# Mutating an antibody Fv against an antirestriction protein

The surface this antibody covers on its target, an antirestriction protein from Enterobacterales, consists mainly of helices and adjoining loops, with exposed tyrosines, several arginines and an aspartate at the chain's end.

Target sequence: MNHTTTPVTASPVPDRQRLNFWPKHFGKIPQWMLLEPRAFAWMDRLCEAYRGEYWNYYALSNGGAFIAPDSEDKWAVFNKLNGNSAEMSSETAGISVCLLNWSHHACRTGSSAMSEHYYRLREFALSHPESSAIMHIID

Starting heavy and light chains: VH: EVQLQQSGAELARPGASVKLSCKASGYISPWRRIQWVKQRPGQGLEWIGAIDPDSGTTRYIQNFKGKATLTADKSSSTAYMQLSSLASEDSAVYYCARAFMGLIGGGFAYWGQGTSVTVSS VL: DIVMTQSPASLSMAIGEKVTIRCITSTDIKDDINWYQQKPGEPPKLLISEGPFLYPGVPSRFSSSGYGTDFVFTIENMLSEDVADYYCLQAFVAPMTFGGGTKLEIK

Predicted structure:
């Protein structure tokens, strides 16, 4: 914990800026162009009800970033690797997907920049209203 | 950078217990998931289980439920594995391992040197 | 549990030859194949994590391909330093499981 607690906030990325999102936030990470399709694959892996959605992009005030489905739906999510399940909002499902995806990509590439994205998103997740669901799924 | 230093070789009798340790040194913040792997002499690798020190959550392959008990001490960055009711098939080298930056995945970038356990009458 | 059937169990190759090792999984694991090298008296060393891309510092003569249930690990132009045991690992579904291993020797 730092001495002063400044809440991490998420800001939606406008549609006009979507093309620049991935290179801006992830462009120094090896194989960063795979991050988006793999996020979709993670969502499909975690949620039987997922059938493809439009995804919103978010920038974090601490320099992190994530994406989440554009839906009002609640999602039943199950992680086969740890056997944990939770029901969560689309934003929370997106955070969980990105934490898993960032983690696996960092392990795959040995990229410090990717691991920084993981821990910045984790900082946001720990203060999120649905943090216990997120932490349960990614455990 | 990150080093995983395991405790020394164990010689034990059948029915005894041993407790193996795996201490992380170097930069390890945050202290995260440790995997354990068994390798019998001349044989392949077998995943035993894992512990996440933050949550205390443990996972085991079925064969090791009741055989192995995983614990961790966050303050000393040390993970432990206790093997109980030792039998000859427990004679093996036991490794601890972790992923890059303590992240989740099947890519274990850091391994301890291994601890040899020998069970003999 | 996912069964990882690794073949061959042993292989003798001459320097400069192409080495091919297969790993077949009992269930679809997508691209979550991991490859390790282990020399005698040493712990395993990570070569490839989750798909075809090499972990940093791994020579380019190593590669992996496959998706789903059928995976191939390749060494182009074998060198004497490549003599080791090789293992595949899946971490797609708990519990994690290794293949049976392949012992690679110089002919």
């Amino acid at each position: 914990m730092n001495h002063t607690t400044t809440p991490v906030t998420a800001s939606p990325v406008p549609d006009r800026q979507r093309l620049n999102f991935w290179p801006k936030h992830f462009g120094k990470i090896p194989q960063w162009m795979l991050l988006e399709p793999r996020a979709f694959a993670w969502m499909d892996r975690l949620c039987e009800a997922y059938r493809g959605e439009y995804w919103n992009y978010y920038a974090l005030s601490n320099g992190g970033a994530f994406i989440a489905p554009d839906s009002e739906d609640k999602w039943a999510v199950f992680n086969k690797l740890n056997g944990n399940s939770a029901e969560m909002s689309s934003e929370t499902a997106g955070i969980s997907v990105c934490l898993l995806n960032w983690s696996h990509h960092a392990c795959r590439t040995g990229s410090s920049a990717m691991s920084e994205h993981y821990y910045r998103l984790r900082e946001f997740a720990l203060s999120h209203p649905e943090s216990s669901a997120i932490m349960h799924i990614i455990d | 950078e990150v080093q995983l230093q395991q405790s020394g070789a164990e010689l034990a009798r059948p029915g005894a217990s041993v407790k193996l340790s795996c201490k992380a040194s170097g930069y390890i913040s945050p202290w995260r998931r440790i995997q354990w792997v068994k390798q019998r002499p001349g044989q392949g690798l077998e995943w035993i289980g894992a512990i996440d020190p933050d949550s205390g959550t443990t996972r085991y392959i079925q064969n090791f439920k009741g055989k192995a008990t995983l614990t961790a001490d966050k303050s000393s960055s040390t993970a432990y594995m206790q093997l109980s009711s030792l039998a000859s098939e427990d004679s093996a080298v036991y490794y601890c391992a972790r992923a890059f930056m303590g992240l989740i995945g099947g890519g274990f970038a850091y391994w301890g040197q291994g601890t040899s356990v020998t069970v003999s009458s | 549990d996912i069964v990882m059937t690794q073949s061959p169990a042993s292989l003798s190759m001459a320097i400069g030859e192409k080495v091919t090792i297969r790993c077949i999984t009992s269930t679809d694991i997508k691209d979550d194949i991991n490859w390790y090298q282990q020399k005698p008296g040493e712990p395993p060393k990570l070569l490839i994590s989750e798909g075809p891309f090499l972990y940093p510092g791994v020579p380019s003569r190593f590669s992996s391909s496959g998706y789903g249930t059928d995976f191939v690990f390749t060494i182009e132009n074998m060198l004497s330093e490549d003599v080791a045991d090789y293992y595949c690992l899946q971490a797609f579904v708990a519990p994690m499981t290794f293949g049976g291993g392949t012992k690679l020797e110089i002919k």

Numbering runs sequentially along each chain, without an antibody scheme. Every structure, and every gain, loss or tie in binding, is a computational estimate rather than a measurement. Each mutant is built on and compared with the incumbent, the best design so far.

## Light Y55L and F92Y

Light Tyr55 rests on target Gly110, while light Phe92 lies against target Arg45 and hydrogen-bonds to it through its backbone. What is the binding outcome of Y55L with F92Y?

No meaningful shift is predicted, so the incumbent stays. Leu55 only grazes target residues 107–110, and Tyr92 only brushes target Arg45 and Leu81. New CDR-H3 packing on target Cys107 and Ile138 may compensate.

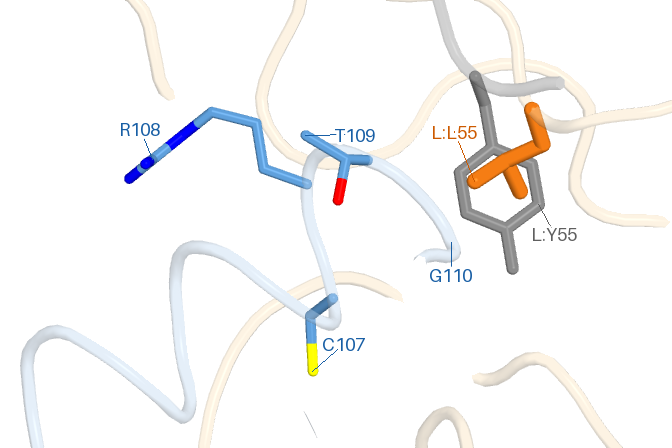
Light Y55L beside target Cys107 to Gly110, with the old side chain gray, the new one orange and target residues blue. In every panel, a dashed line is a polar contact in that particular model; a bond that most other predictions lack is treated as absent in the text.

## Heavy D52L and G105L

Heavy Asp52 sits near the like-charged target Asp139, and heavy Gly105 skims target His104 and Cys107. Should we expect D52L with G105L to boost binding?

No, expect a decline. Leu52 removes the like-charge pairing and Leu105 packs on both of glycine's neighbours, but heavy Met101 loses its backbone hydrogen bond to target Tyr119. Bulk at 105 may shift CDR-H3, though either mutation could be responsible.

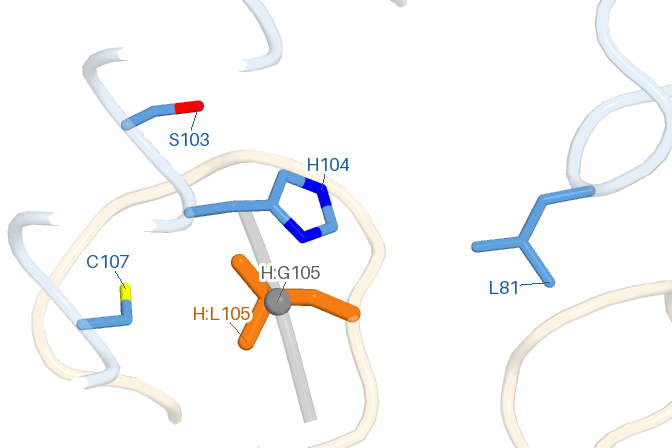
Heavy G105L with target Leu81, Ser103, His104 and Cys107.

## Heavy S55A and G105R

Heavy Ser55, in CDR-H2, just reaches target Asp139, and Gly105 again lies by target His104 and Cys107. Would you expect S55A with G105R to help engagement?

No, it should hinder engagement severely. Ala55 grazes target Arg122. Arg105 packs on target Leu81 and His104 and hydrogen-bonds to Ser103, Ile138 and Asp139, while target Tyr119 loses its packing with heavy Pro30. Both mutants with a larger residue at 105 fare worse, suggesting the loop needs glycine's smallness or flexibility.

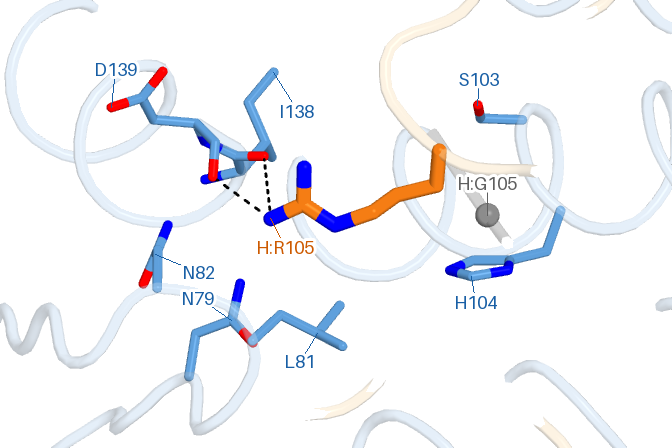
Heavy G105R with target Leu81, Ser103, His104, Ile138 and Asp139.

## Heavy I104P and light F92Y

Heavy Ile104 makes a backbone hydrogen bond to target Ser103, and light Phe92 lies on target Arg45. Are I104P and F92Y a good idea for binding?

A good idea: predicted affinity rises, and this becomes the incumbent. Pro104 keeps the bond and packs on target Ser103 and Tyr118. Tyr92 preserves the Arg45 contacts, and light Asp32 gains a salt bridge to that arginine. Proline may steady the loop, but neither mutation is tested alone.

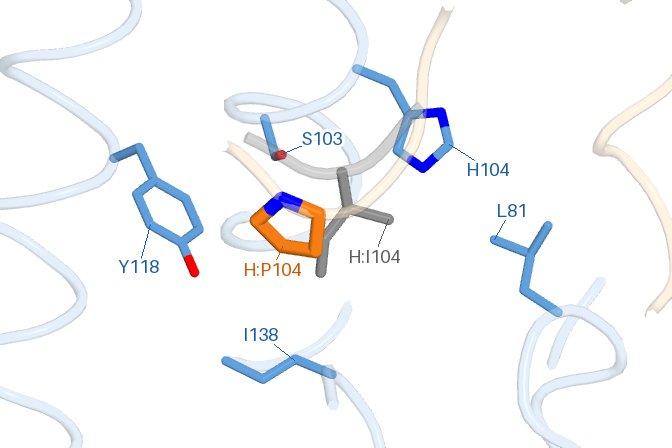
Heavy I104P with target Ser103, His104, Tyr118 and Ile138.

## Heavy M101V

Heavy Met101 packs on target Ser115, and its backbone hydrogen-bonds to target Tyr119. Does the M101V mutant show enhanced affinity over the incumbent?

No, predicted affinity is comparable, and methionine stays. Val101 lacks the hydrogen bond but packs on target Ser103, Ser115 and Tyr118. A smaller hydrophobic side chain apparently serves about as well.

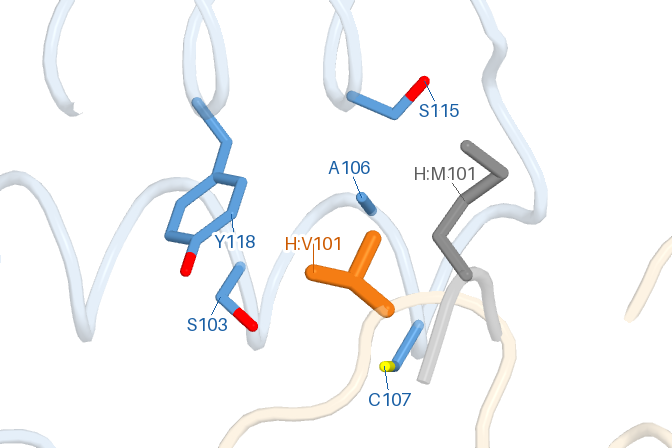
Heavy M101V with target Ser103, Ser115 and Tyr118, the old binder laid onto the new pose.

## Heavy R59K and light S49N

Heavy Arg59 packs on target Asn82 and hydrogen-bonds to its backbone, while light Ser49, in the framework, grazes target Cys107 and Arg108. Is there any binding benefit from R59K with S49N?

None; the pair is a predicted liability. Lys59 keeps the bond but loses the packing. Asn49 bonds to the Cys107 backbone and packs on Arg108, yet light Glu50 loses its backbone bond to that arginine. Either loss could outweigh the gains.

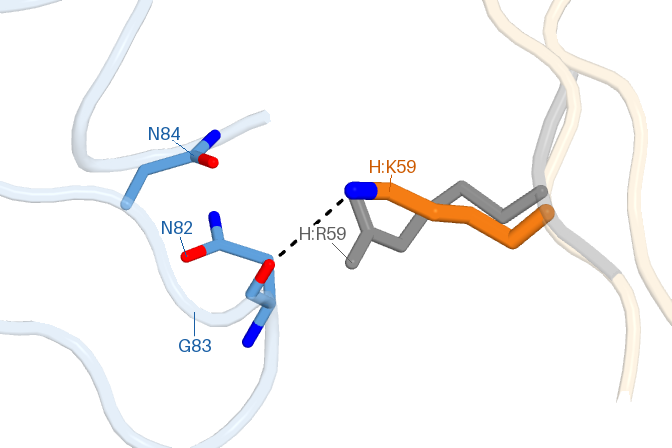
Heavy R59K with target Asn82, Gly83 and Asn84.

## Heavy M101Y and light F53W

Heavy Met101 contacts target Ser115 and Tyr119, and light Phe53 covers target Gln31 and Leu34. What happens to binding with M101Y and F53W?

A reduction is predicted. Tyr101 keeps methionine's contacts and adds packing on target Ser112 and Tyr119, while Trp53 extends to target Arg38 and Arg108. These broader contacts do not explain the decline.

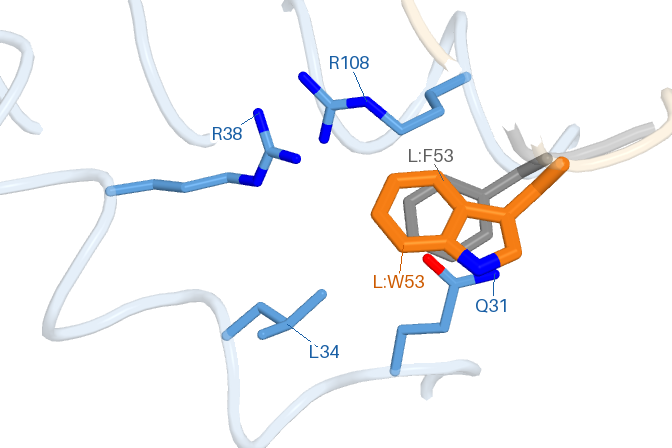
Light F53W with target Gln31, Leu34, Arg38 and Arg108.

## Heavy R59S and P104W

Heavy Arg59 holds target Asn82, and heavy Pro104 sits against target Ser103 and Tyr118. Should we expect R59S with P104W to boost binding?

No, a decline is likely. Ser59 makes no lasting contact, probably because it is too short. Trp104 instead packs on target Leu81, with a backbone bond to target His104. Losing Asn82, accommodating the large ring, or both could account for the result.

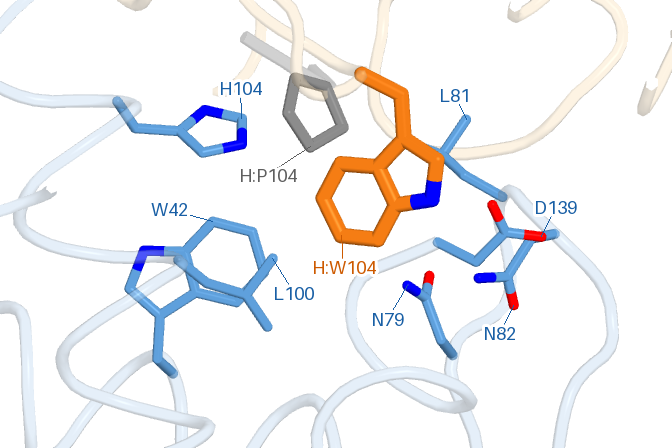
Heavy P104W with target Leu81, Leu100 and His104, the old binder laid onto the new pose.

## Heavy A99Y

Heavy Ala99, at the base of CDR-H3, makes only glancing contact with target Cys107. Would you expect A99Y to help the binder engage?

No, it should hinder engagement greatly. The mutant's placement is too uncertain to assign contacts. One possibility is that the loop's base has no room for a ring.

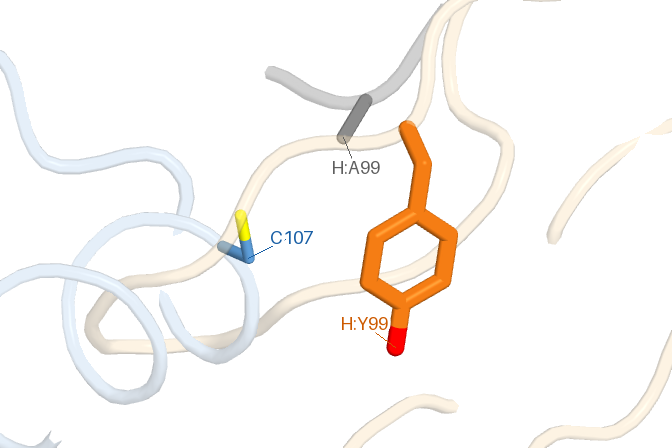
Heavy A99Y near target Cys107, the mutant laid onto the earlier design's pose.

## Heavy F100H and G106H

Heavy Phe100 spreads over target Ala106, Cys107, Gly110, Ser111 and Ser112, while heavy Gly106 brushes target His104 and Cys107. Are F100H and G106H a good idea?

A bad idea: predicted binding drops sharply. His100 keeps Ala106 and Cys107 and hydrogen-bonds to target Ser115, but leaves the 110–112 loop. His106 packs on target His104, and light Glu50 and Tyr92 lose backbone bonds to the target. A smaller, more polar ring at 100 may cover this patch poorly, though crowding at 106 could contribute.

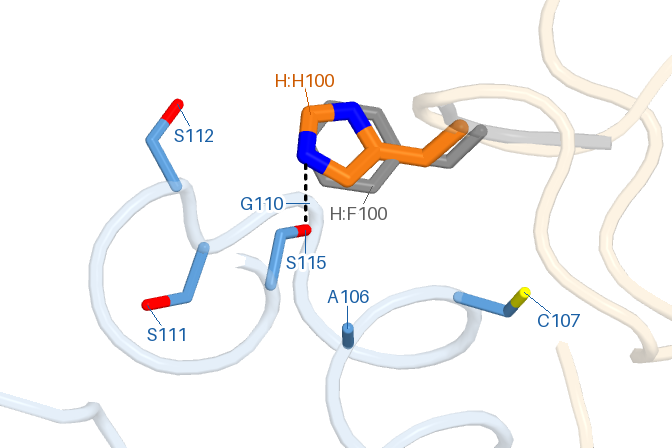
Heavy F100H with target Ala106, Cys107, Gly110, Ser111, Ser112 and Ser115.

## Heavy F100S

Heavy Phe100 still spans the target patch from Ala106 to Ser112. Does the F100S mutant show enhanced affinity over the incumbent?

No, predicted affinity is greatly diminished. Ser100 offers only a hydrogen bond to the target Cys107 backbone, and heavy Met101 shifts toward the vacated patch, leaving target Ser115 and Tyr119. This lone mutation suggests that a broad nonpolar ring matters here, since small target residues leave a surface for it to lie on.

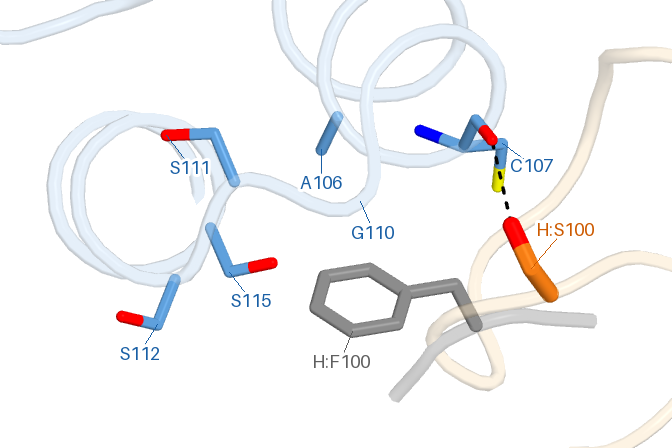
Heavy F100S with target Ala106, Cys107, Gly110, Ser111 and Ser112.

## Heavy G102P

Heavy Gly102, in the middle of CDR-H3, has no persistent contact with the target. Is there any binding benefit from G102P?

Yes, a predicted benefit, and the mutant becomes the incumbent. Pro102 packs on target Tyr118. Heavy Met101 gains target Ser103, Ala106 and Cys107, although it loses its Tyr119 bond. Proline plausibly adds nonpolar surface while restricting the loop to a suitable shape.

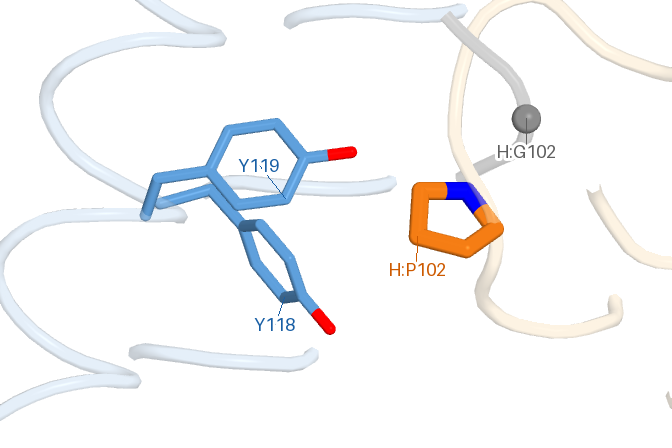
Heavy G102P with target Tyr118 and Tyr119.

## Heavy R59K and light P56N

Heavy Arg59 packs on target Asn82, and light Pro56 on target Thr109. What is the binding outcome of R59K with P56N?

The prediction is a reduction. Lys59 only skims target Leu81 and Asn82, and Asn56 hardly reaches Thr109. Every mutant lacking Arg59 loses the Asn82 packing and fares worse, hinting that arginine's long, flat-ended side chain matters, although each carries a second mutation.

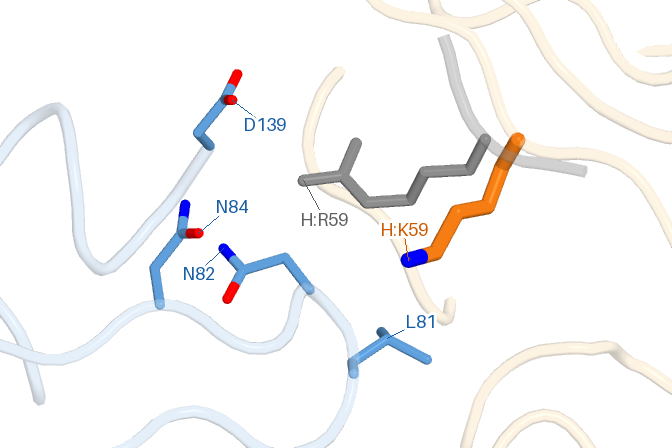
Heavy R59K with target Leu81, Asn82, Asn84 and Asp139.

## Heavy L103T and light A94G

Heavy Leu103 packs on target Leu100, Ser103, Tyr118 and Ile138. Light Ala94 touches target Leu81 and shares a backbone hydrogen bond with target Lys80. Should we expect L103T with A94G to boost binding?

Yes, a boost is likely, and the pair joins the incumbent. Thr103 hydrogen-bonds to target Ser103 and packs on it and His104, while Gly94 keeps the Lys80 bond. Heavy Pro102 leaves target Tyr118, but heavy Pro104 gains target Leu81 and Ile138. The smaller residues may let Pro104 settle in, though their separate effects are unknown.

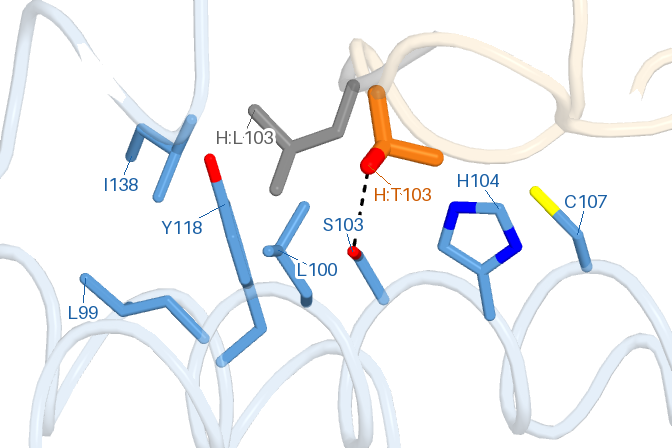
Heavy L103T with target Leu100, Ser103, His104, Tyr118 and Ile138.

## Heavy P104M

Heavy Pro104 now nestles among target Leu81, Leu100, Ile138 and Asp139, with a backbone bond to target His104. Would you expect P104M to help engagement?

No, modelled engagement seems unaffected, and proline stays. Met104 retains only Leu81 and the bond, while heavy Pro102 and Thr103 gain packing on target Tyr118, perhaps compensating. Proline's rigidity therefore seems dispensable here in this design.

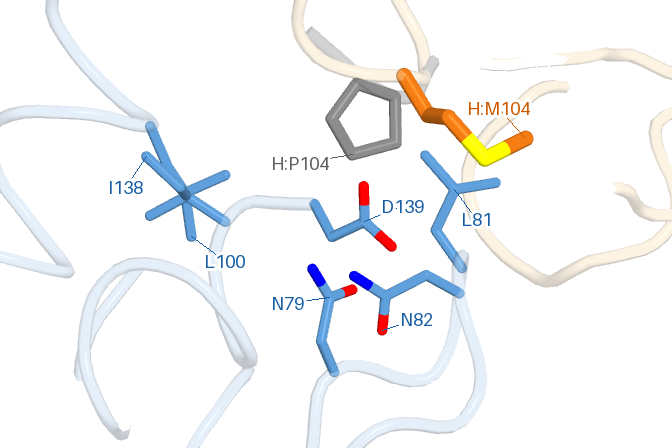
Heavy P104M with target Leu81, Leu100, Ile138 and Asp139.

## The resulting design

The overall best carries heavy G102P, L103T and I104P with light F92Y and A94G. It is predicted to bind far better than the start, with a confidently modelled interface.

Final heavy and light chains: VH: EVQLQQSGAELARPGASVKLSCKASGYISPWRRIQWVKQRPGQGLEWIGAIDPDSGTTRYIQNFKGKATLTADKSSSTAYMQLSSLASEDSAVYYCARAFMPTPGGGFAYWGQGTSVTVSS VL: DIVMTQSPASLSMAIGEKVTIRCITSTDIKDDINWYQQKPGEPPKLLISEGPFLYPGVPSRFSSSGYGTDFVFTIENMLSEDVADYYCLQAYVGPMTFGGGTKLEIK

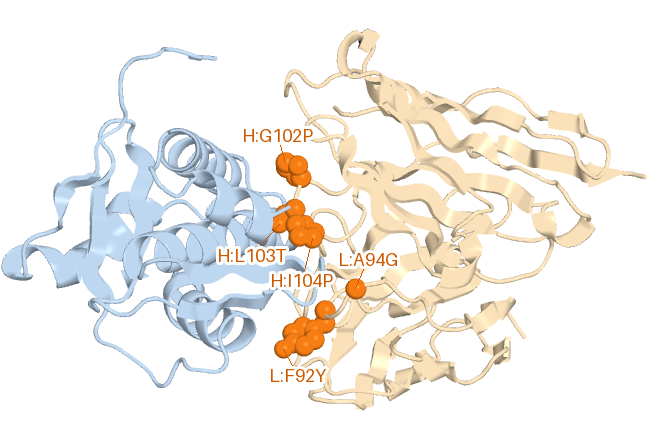
The whole final complex, target pale blue and binder pale orange, with side chains that differ from the start as orange spheres.

## What this target wants

The predictions favor an interface centred on heavy CDR-H3: phenylalanine at 100 over target Ala106, Cys107, Gly110 and Ser111, a moderately sized hydrophobic residue at 101, and proline at 102. Threonine at 103 pairs with target Ser103, though its gain comes together with light Gly94. Proline or methionine suits 104, beside target Leu81.

Around this core, the favored design keeps heavy Arg59 on target Asn82 and light Phe53 and Tyr92 against the target's surface. Complementary charges complete it: heavy Arg33 meets target Asp139, and light Asp31, Asp32 and Glu50 meet target Arg38, Arg45 and Arg108. These salt bridges are modelled but never tested by mutation.

The predictions most clearly disfavor a small polar residue at heavy 100 and a large ring at heavy 99. Paired mutations also caution against replacing heavy Arg59 or enlarging heavy Gly105 and Gly106. Bulkier residues often add contacts here while predicted binding falls.